# Mutating a minibinder against a cupin domain-containing protein

The target is a cupin domain-containing protein from Gammaproteobacteria.

Target sequence: MPVKHIFSFDSLQNQAGQSVTAPAEVMLGGNPVTTDWPAFDSADGRVSIGIWESEEYHKIKQHPNEMEYCYILEGTVRISDKEGNSQEFSQGQAFIVQPGFDGVWESLGKVRKHYIICQCN

Starting binder sequence: GEGERERIREEARRVLEEVLEMMSGDPELAEIVKSVMLKVIRREPEAALRFLRELREEPLTAEEIYWAVLDFVAAVVRARPGYDRRWSR

Predicted structure:
Amino acid sequence: MPVKHIFSFDSLQNQAGQSVTAPAEVMLGGNPVTTDWPAFDSADGRVSIGIWESEEYHKIKQHPNEMEYCYILEGTVRISDKEGNSQEFSQGQAFIVQPGFDGVWESLGKVRKHYIICQCN
Amino acid sequence: GEGERERIREEARRVLEEVLEMMSGDPELAEIVKSVMLKVIRREPEAALRFLRELREEPLTAEEIYWAVLDFVAAVVRARPGYDRRWSR
Repeated sequence: MPVKHIFSFDSLQNQAGQSVTAPAEVMLGGNPVTTDWPAFDSADGRVSIGIWESEEYHKIKQHPNEMEYCYILEGTVRISDKEGNSQEFSQGQAFIVQPGFDGVWESLGKVRKHYIICQCN
Repeated sequence: GEGERERIREEARRVLEEVLEMMSGDPELAEIVKSVMLKVIRREPEAALRFLRELREEPLTAEEIYWAVLDFVAAVVRARPGYDRRWSR
């Protein structure tokens, strides 16, 4: 029996997910179509949690007022800012995109992640 | 009308070529800027033209132009009616 106040991400594994197509204007390369499996969205819209998956996917990424926690389940991400800093994260690694981030997200081939996005304004 | 918007697109493309010549020292960044701005010109020609004219008048490096363009494009997309927050994921 499912527990009323406990949600397992395993319940998402058999769902088709939601296709999301990024606008062509923000794409720097790769496939603009990604898949989203929402796990939680707060009633006030300030918190979103789920699973996200892309193929090769290179785009402009801005988080003016949002924090995003990423845990990489599969693949490699390169994240770069306008100061020339660049870091790669692979399966089993986690990182935070902090509010004020202005840069580029690169999925280097297939990437799957857990995400937590919080409005911080 | 559409005829006026197409004339604006033509002018924006001309100004874009001037901006791209300012980026002659970094052809890889220039190609990215060209690709992105042509897409914005198609959809938002008036905003693109205003932006490109302002950008042309500043003594910017190729890298400064590149980031200014990326910031502009993200702002245009974020302001779009029907903006989907999942696009930022």

All structures and binding effects here are computed predictions that experiments would have to confirm.

## Step 1

Leu70→Val + Arg78→Ile + Arg85→His is predicted to bind far worse than the starting binder, which remains the incumbent. In the incumbent's fourth helix, Leu70 rests against target Leu28 and Ile60, while Arg78 hydrogen-bonds to the target's Gln62 backbone. Arg85, in the binder's C-terminal tail, forms a salt bridge with target Glu66. The shorter replacements may not reach these partners, but the variant cannot be placed reliably enough to tell.

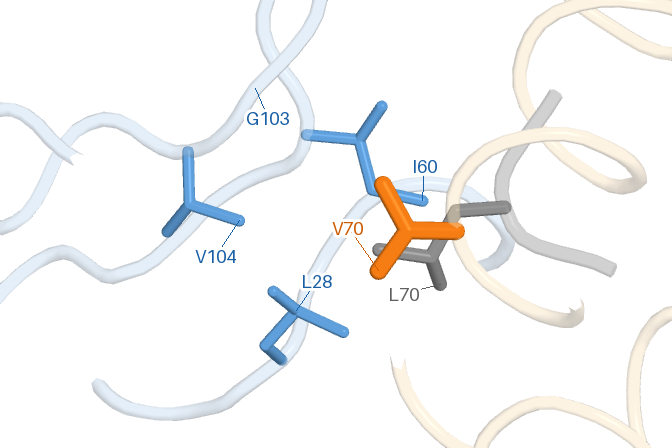
Leu70→Val with target Leu28, Ile60, Gly103 and Val104, showing the old side chain in gray, the new one in orange and target residues in blue. These views use one predicted model apiece and draw its polar contacts as dashes; the discussion ignores those that don't recur across predictions.

## Step 2

With Val40→Pro + Arg86→Asn + Trp87→Ile, computed binding goes down sharply. Binder Val40 originally touches target Glu25, Arg86 hydrogen-bonds to target Gln18, and Trp87 covers target Ala22 and Pro23 while bonding to the Thr21 backbone. Proline could distort the second helix, and isoleucine lacks tryptophan's ring NH. No dependable complex emerges to test either explanation.

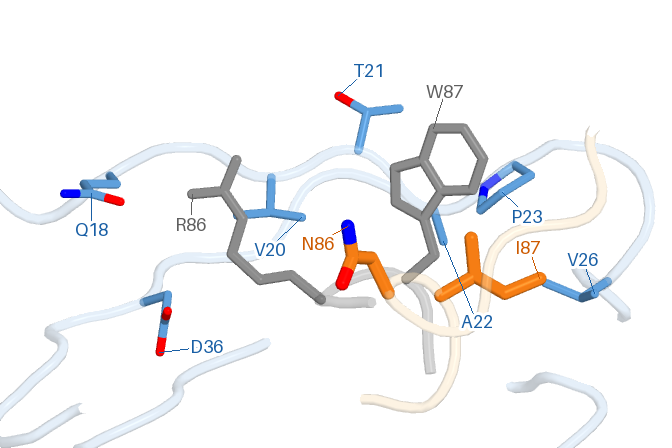
Trp87→Ile and Arg86→Asn with target Gln18, Val20, Thr21, Ala22 and Pro23.

## Step 3

Trp67→Tyr + Arg78→Val + Ser88→Gln is computed to be unfavorable. In the binder's fourth helix, Trp67 spans target Asp81, Lys82, Gly103 and Val104, whereas the smaller tyrosine keeps only Lys82. Val78 loses arginine's hold on target Gln62 and Pro64. In the tail, Gln88 adds a hydrogen bond to the target's Gln62 backbone, apparently too little to compensate.

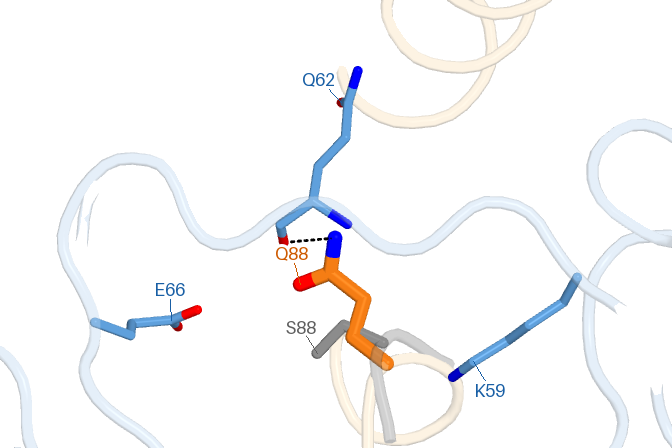
Ser88→Gln with target Lys59, Gln62 and Glu66.

## Step 4

Predicted affinity decreases with Asp71→Gln + Ala74→Tyr + Arg89→Ser. Binder Asp71 hydrogen-bonds to target Gln62 and pairs with target Lys82; glutamine keeps neither interaction. Tyr74 spreads over target Ile60, Lys61 and Gln62. At the binder's C-terminus, Ser89 finds hydrogen bonds to target Glu68 and Lys113 but gives up arginine's salt bridge with Asp36 and contact with Tyr115. The new contacts seem a poor exchange for the old.

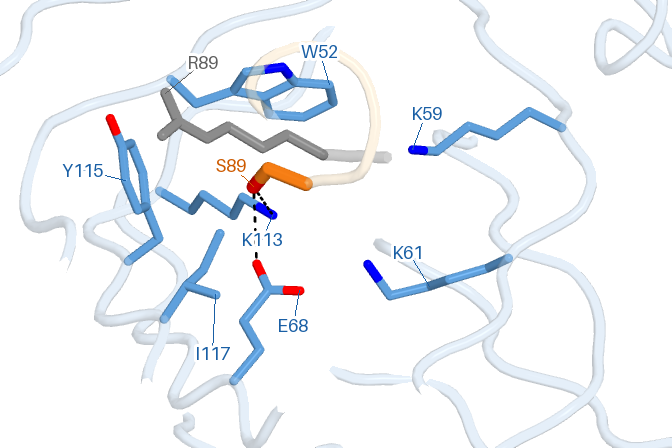
Arg89→Ser with target Lys61, Glu68, Lys113 and Tyr115.

## Step 5

Trp67→Tyr + Asp71→Leu is predicted to diminish binding. This time Tyr67 hydrogen-bonds to the target's Asp81 backbone, but it again leaves target Gly103 and Val104 uncovered. Leu71 trades aspartate's polar interactions for contact with target Asp102, whose carboxylate is a poor partner for a hydrocarbon side chain. Either change could account for the decline.

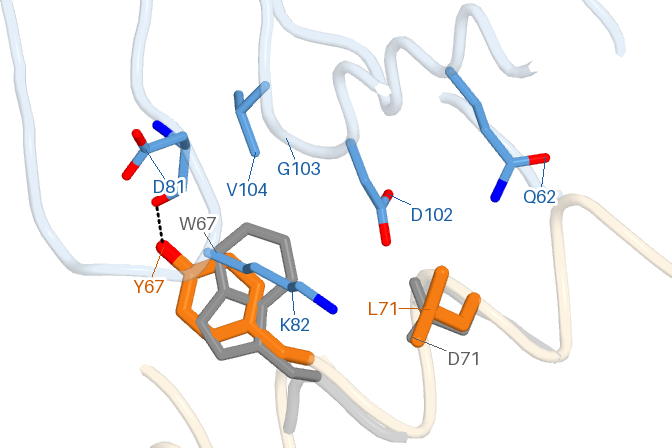
Trp67→Tyr and Asp71→Leu with target Asp81, Lys82, Asp102, Gly103 and Val104.

## Step 6

The variant Arg78→Leu + Arg80→Lys + Arg89→Asn is predicted to bind worse. Leu78 touches target Gln62 but cannot hydrogen-bond through its side chain. Lys80, just past the fourth helix, keeps the positive charge yet loses the salt bridge with target Glu25, which binder Arg43 picks up. Asn89 stays beside target Tyr115 without pairing with Asp36. Arginine's reach and branched, charged tip may both matter.

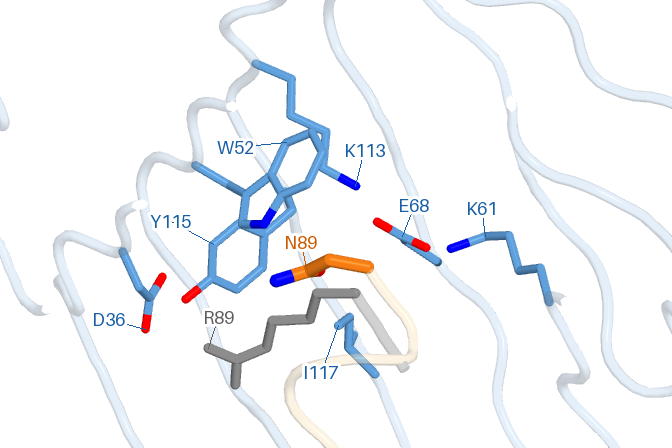
Arg89→Asn with target Asp36, Trp52, Lys113 and Tyr115.

## Step 7

Ile32→Asn + Trp67→Gln + Arg86→Val is computed to be strongly unfavorable, and the binder's position becomes uncertain. Ile32, in its second helix, only grazes target Leu28 in the incumbent. Larger losses plausibly come from removing Trp67's broad ring and Arg86's hydrogen bond to target Gln18, although asparagine could also weaken the helix.

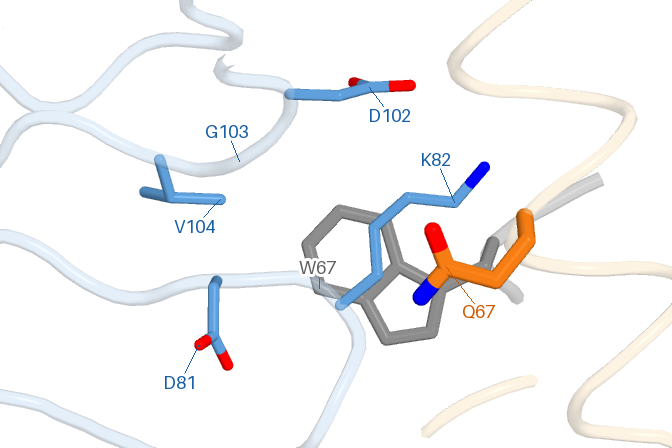
Trp67→Gln with target Asp81, Lys82, Gly103 and Val104.

## Step 8

Computed binding goes down steeply for Lys39→His + Arg43→Tyr + Trp67→Ser. In the incumbent's second helix, Lys39 lies against target Ala24 and Glu25, and Arg43 sits at the edge of Glu25. The mutations remove positive charge near that acid and strip the ring from position 67. With no trustworthy binding arrangement, these effects cannot be separated.

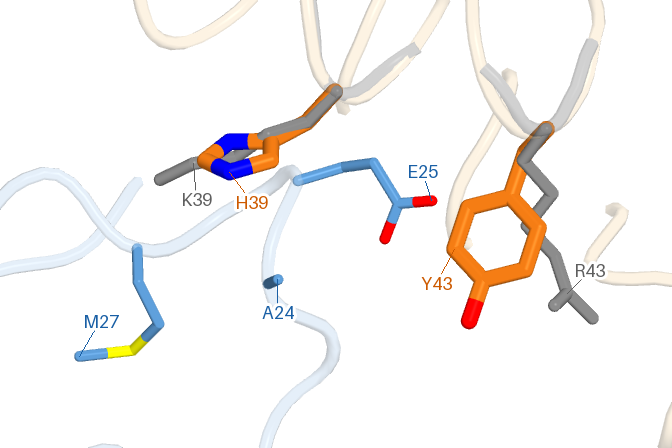
Lys39→His and Arg43→Tyr, laid onto the earlier design's pose, with target Ala24, Glu25 and Met27.

## Step 9

For Asp71→Asn + Val77→Met + Arg85→Pro, predicted affinity decreases. Asn71 keeps the hydrogen bond to target Gln62 and sheds both the attraction to Lys82 and the like-charge clash with Asp102. Met77, in the fourth helix, extends valine's contact with target Pro23 and Val26 to Glu25. Pro85 loses the target's Gly45 backbone and Glu66, and may also constrain the tail. The starting binder is still the incumbent.

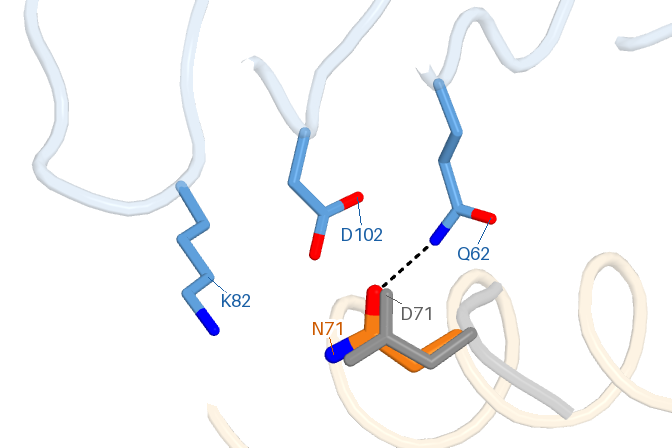
Asp71→Asn with target Gln62, Lys82 and Asp102.

## Step 10

Ala74→Gly + Gly82→Asp is predicted to bind better and becomes the incumbent. Removing the methyl group that faced target Gln62 may let the fourth helix settle closer: binder Leu70 gains a backbone hydrogen bond to Gln62, and Arg78 now leans against it. Other contacts lapse, including binder Asp71's bond to Gln62. Asp82, in the tail, makes no lasting target contact, though an indirect contribution is possible.

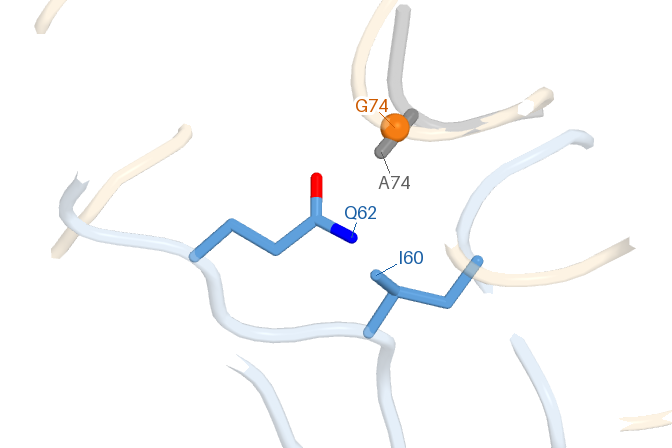
Ala74→Gly with target Ile60 and Gln62.

## Step 11

Lys39→Arg + Gly74→Ala + Arg85→Pro is computed to be unfavorable against the new incumbent. Arg39 adds a hydrogen bond to the target's Ala24 backbone, while Pro85 drops the one to Gly45. With alanine restored, the contacts that binder Leu70 and Arg78 had gained with target Gln62 disappear. This supports the idea that position 74 needs to leave room, without isolating it.

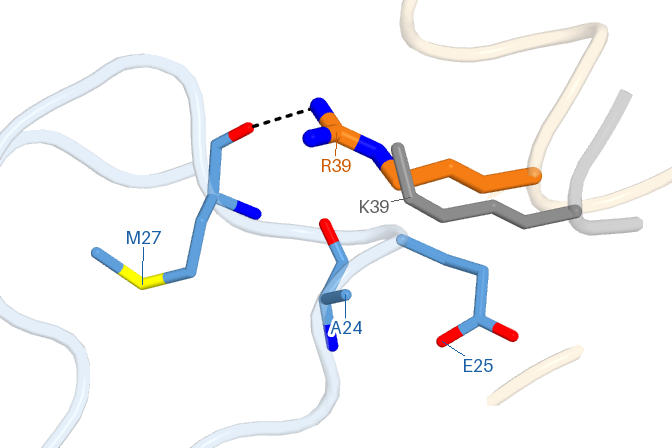
Lys39→Arg with target Ala24, Glu25 and Met27.

## Step 12

Computed binding goes down with Leu70→Ile + Arg78→Ala + Trp87→Ile. Ile70 preserves the hydrophobic contact with target Leu28 and Ile60, but Ala78 is too short for target Gln62 and Pro64. Ile87 still meets target Pro23 yet cannot bond to the Thr21 backbone. The binder's main chain gains bonds to Gln62 at positions 71 and 75, apparently without offsetting the side-chain losses.

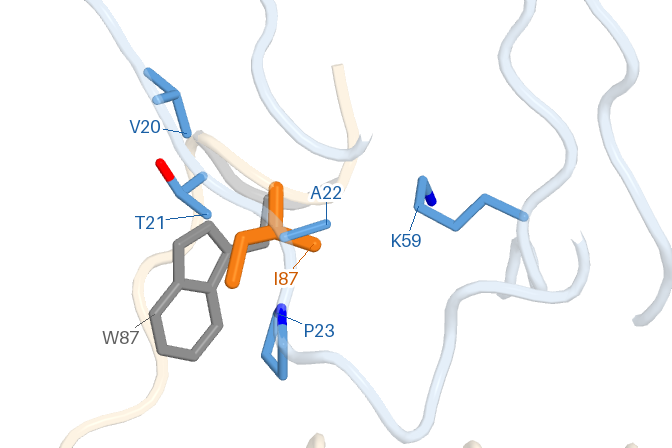
Trp87→Ile with target Thr21, Pro23 and Lys59.

## Step 13

Val77→Ile + Arg86→Asn + Arg89→Leu is predicted to diminish binding. Ile77 broadens contact around target Val26, and Asn86 switches its hydrogen bond from target Gln18 to Asp36. Leu89 fits against target Trp52, Tyr115 and Ile117 but forfeits the Asp36 salt bridge and Tyr115 hydrogen bond. Binder Arg80 also releases target Glu25. Hydrophobic contact seems insufficient to replace these charge pairs.

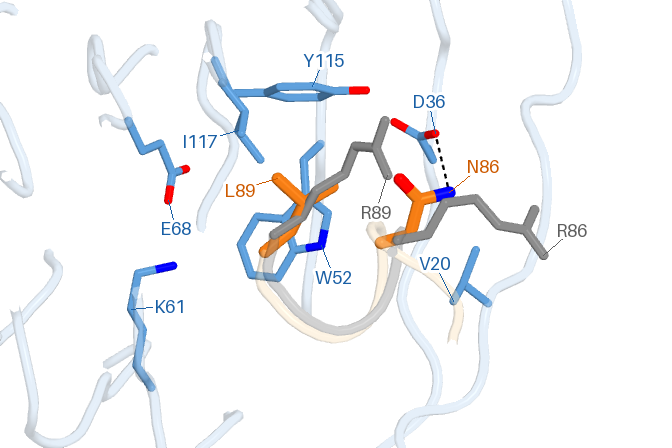
Arg89→Leu and Arg86→Asn with target Val20, Asp36, Trp52, Tyr115 and Ile117.

## Step 14

Predicted affinity increases with Glu44→Ala + Asp71→Glu + Ser88→Ala, and all are carried into the incumbent. Glu71 bonds through its backbone to target Gln62, though it loses the Lys82 salt bridge and remains near Asp102. Ala88 keeps its backbone bond to target Lys61, so the serine hydroxyl looks dispensable. Loop position 44 has no steady target contact, but removing its charge might ease repulsion from this acidic target. The contacts do not clearly explain the gain.

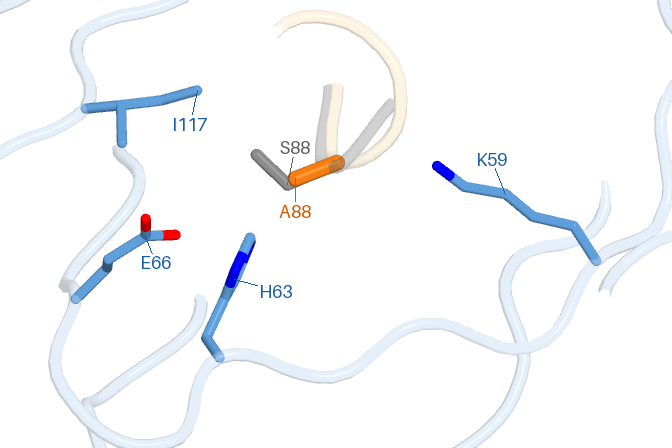
Ser88→Ala with target Lys59, His63, Glu66 and Ile117.

## Step 15

The pair Val36→Thr + Arg85→Asn is predicted to bind worse. Binder position 36, in the second helix, only skims target Glu25 and Leu28 with either residue. Asn85 loses the bond to the target's Gly45 backbone, and binder Trp87, Ala88 and Arg89 lose hydrogen bonds to target Thr21, Lys61 and Lys59, respectively. Arg85 may therefore help hold the whole tail in place.

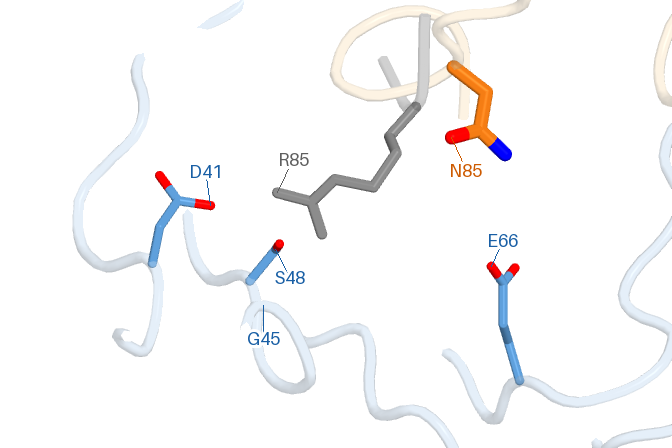
Arg85→Asn with target Asp41, Gly45, Ser48 and Glu66.

## Step 16

Leu70→Glu + Glu71→Met + Val73→Ala is computed to be unfavorable. Glu70 gains a bond to the target's Gly103 backbone, but it leaves Leu28 and brings negative charge close to Asp102. Met71 scarcely engages the target, and Ala73 withdraws from target Glu25 and Ile60. Together these changes probably weaken the fourth helix's hydrophobic grip around Ile60.

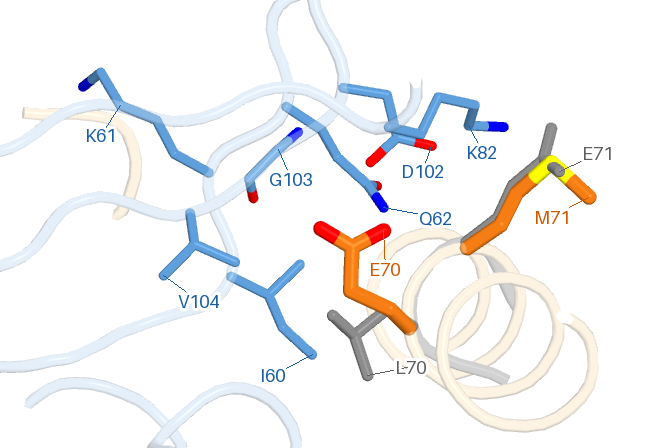
Leu70→Glu and Glu71→Met with target Ile60, Gln62, Asp102 and Gly103.

## Step 17

Glu10→Val + Glu31→Pro + Glu71→Ser is predicted to boost binding, making this variant the incumbent. Ser71 replaces a like-charge clash with a hydrogen bond to target Asp102 and keeps its backbone bond to Gln62. Binder Ala75 gains a backbone bond to Gln62 as Leu70 loses one. Serine offers the most direct explanation, but Val10 and Pro31, off the interface in the first and second helices, also remove negative charge and may contribute.

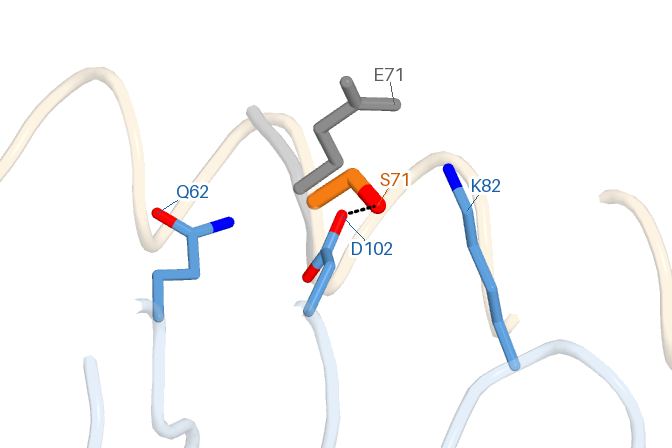
Glu71→Ser with target Gln62, Lys82 and Asp102.

## Step 18

With Arg80→Glu + Arg85→Glu, predicted affinity decreases greatly. In the incumbent, Arg80 pairs with target Glu25, while Arg85 now pairs with target Asp41 and hydrogen-bonds to Ser48. The glutamates lose all of these interactions, and binder Trp87 loses its bond to target Thr21. Reversing charges that face acidic residues probably turns attraction into repulsion.

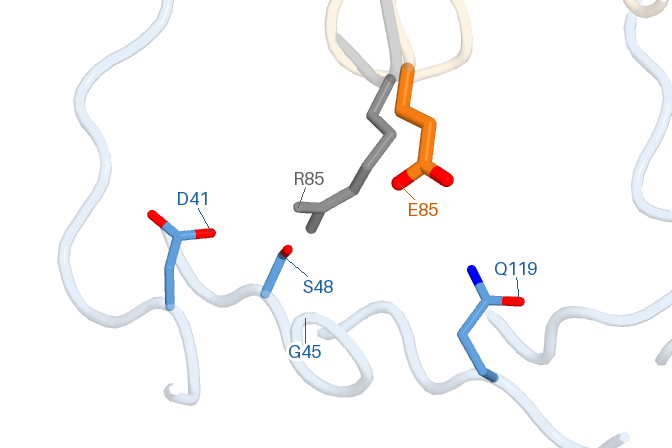
Arg85→Glu with target Asp41, Gly45, Ser48 and Gln119.

## Step 19

Arg78→Leu + Arg86→Val is predicted to bind much worse, so the incumbent stands. Leu78 retains contact with target Gln62 and Pro64. Val86 touches target Val20 and Asp36 but loses the hydrogen bond to Gln18, and Trp87's bond to target Thr21 lapses again. These modest changes do not fully explain so large a drop; reduced positive charge may add to it.

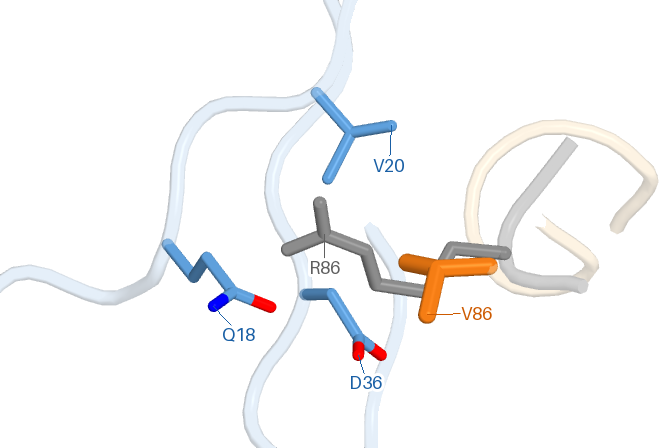
Arg86→Val with target Gln18, Val20 and Asp36.

## What this target wants from a binder

The best design is the step 17 variant, which is predicted to bind far better than the start and has a confidently modelled interface. It carries Glu10→Val + Glu31→Pro + Glu44→Ala + Asp71→Ser + Ala74→Gly + Gly82→Asp + Ser88→Ala.

Final binder sequence: GEGERERIRVEARRVLEEVLEMMSGDPELAPIVKSVMLKVIRRAPEAALRFLRELREEPLTAEEIYWAVLSFVGAVVRARPDYDRRWAR

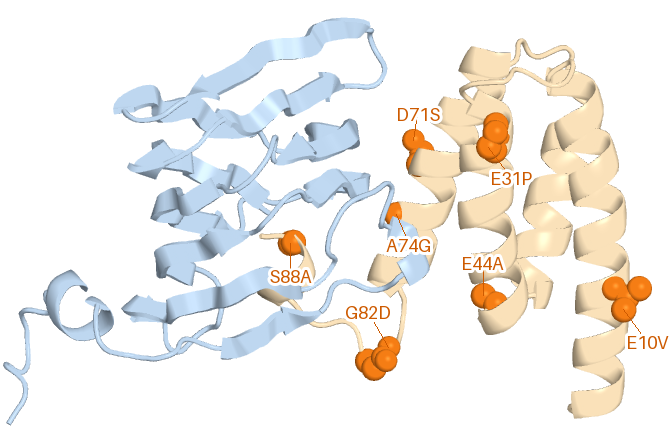
The whole final complex, with the target in pale blue, the binder in pale orange and side chains that differ from the start as orange spheres.

Mutations always came in groups, so preferences at single positions are inferences. Along the binder's fourth helix, the predictions favor Trp67's broad ring over target Asp81, Lys82, Gly103 and Val104, hydrophobic Leu70 and Val73 against target Ile60, and Val77 beside target Pro23 and Val26. They favor small residues near target Gln62: glycine at 74, and serine at 71, where it can also bond to target Asp102. Arg78 completes this face against target Gln62 and Pro64.

Elsewhere, the predictions favor positive charge facing the target's acids. Binder Lys39, Arg43 and Arg80 surround target Glu25, Arg85 pairs with target Asp41, and Arg89 pairs with target Asp36 while lying against Trp52 and Tyr115. The tail also relies on Arg86 at target Gln18 and Val20, Trp87 at target Thr21 and Pro23, and backbone bonds to target Lys59 and Lys61, for which alanine suffices at 88.

The predictions argue against shrinking either interface tryptophan, adding bulk at 74, placing acids at 70, 80 or 85, or replacing the arginines at 78, 80, 85, 86 and 89, even when the substitute makes new contacts.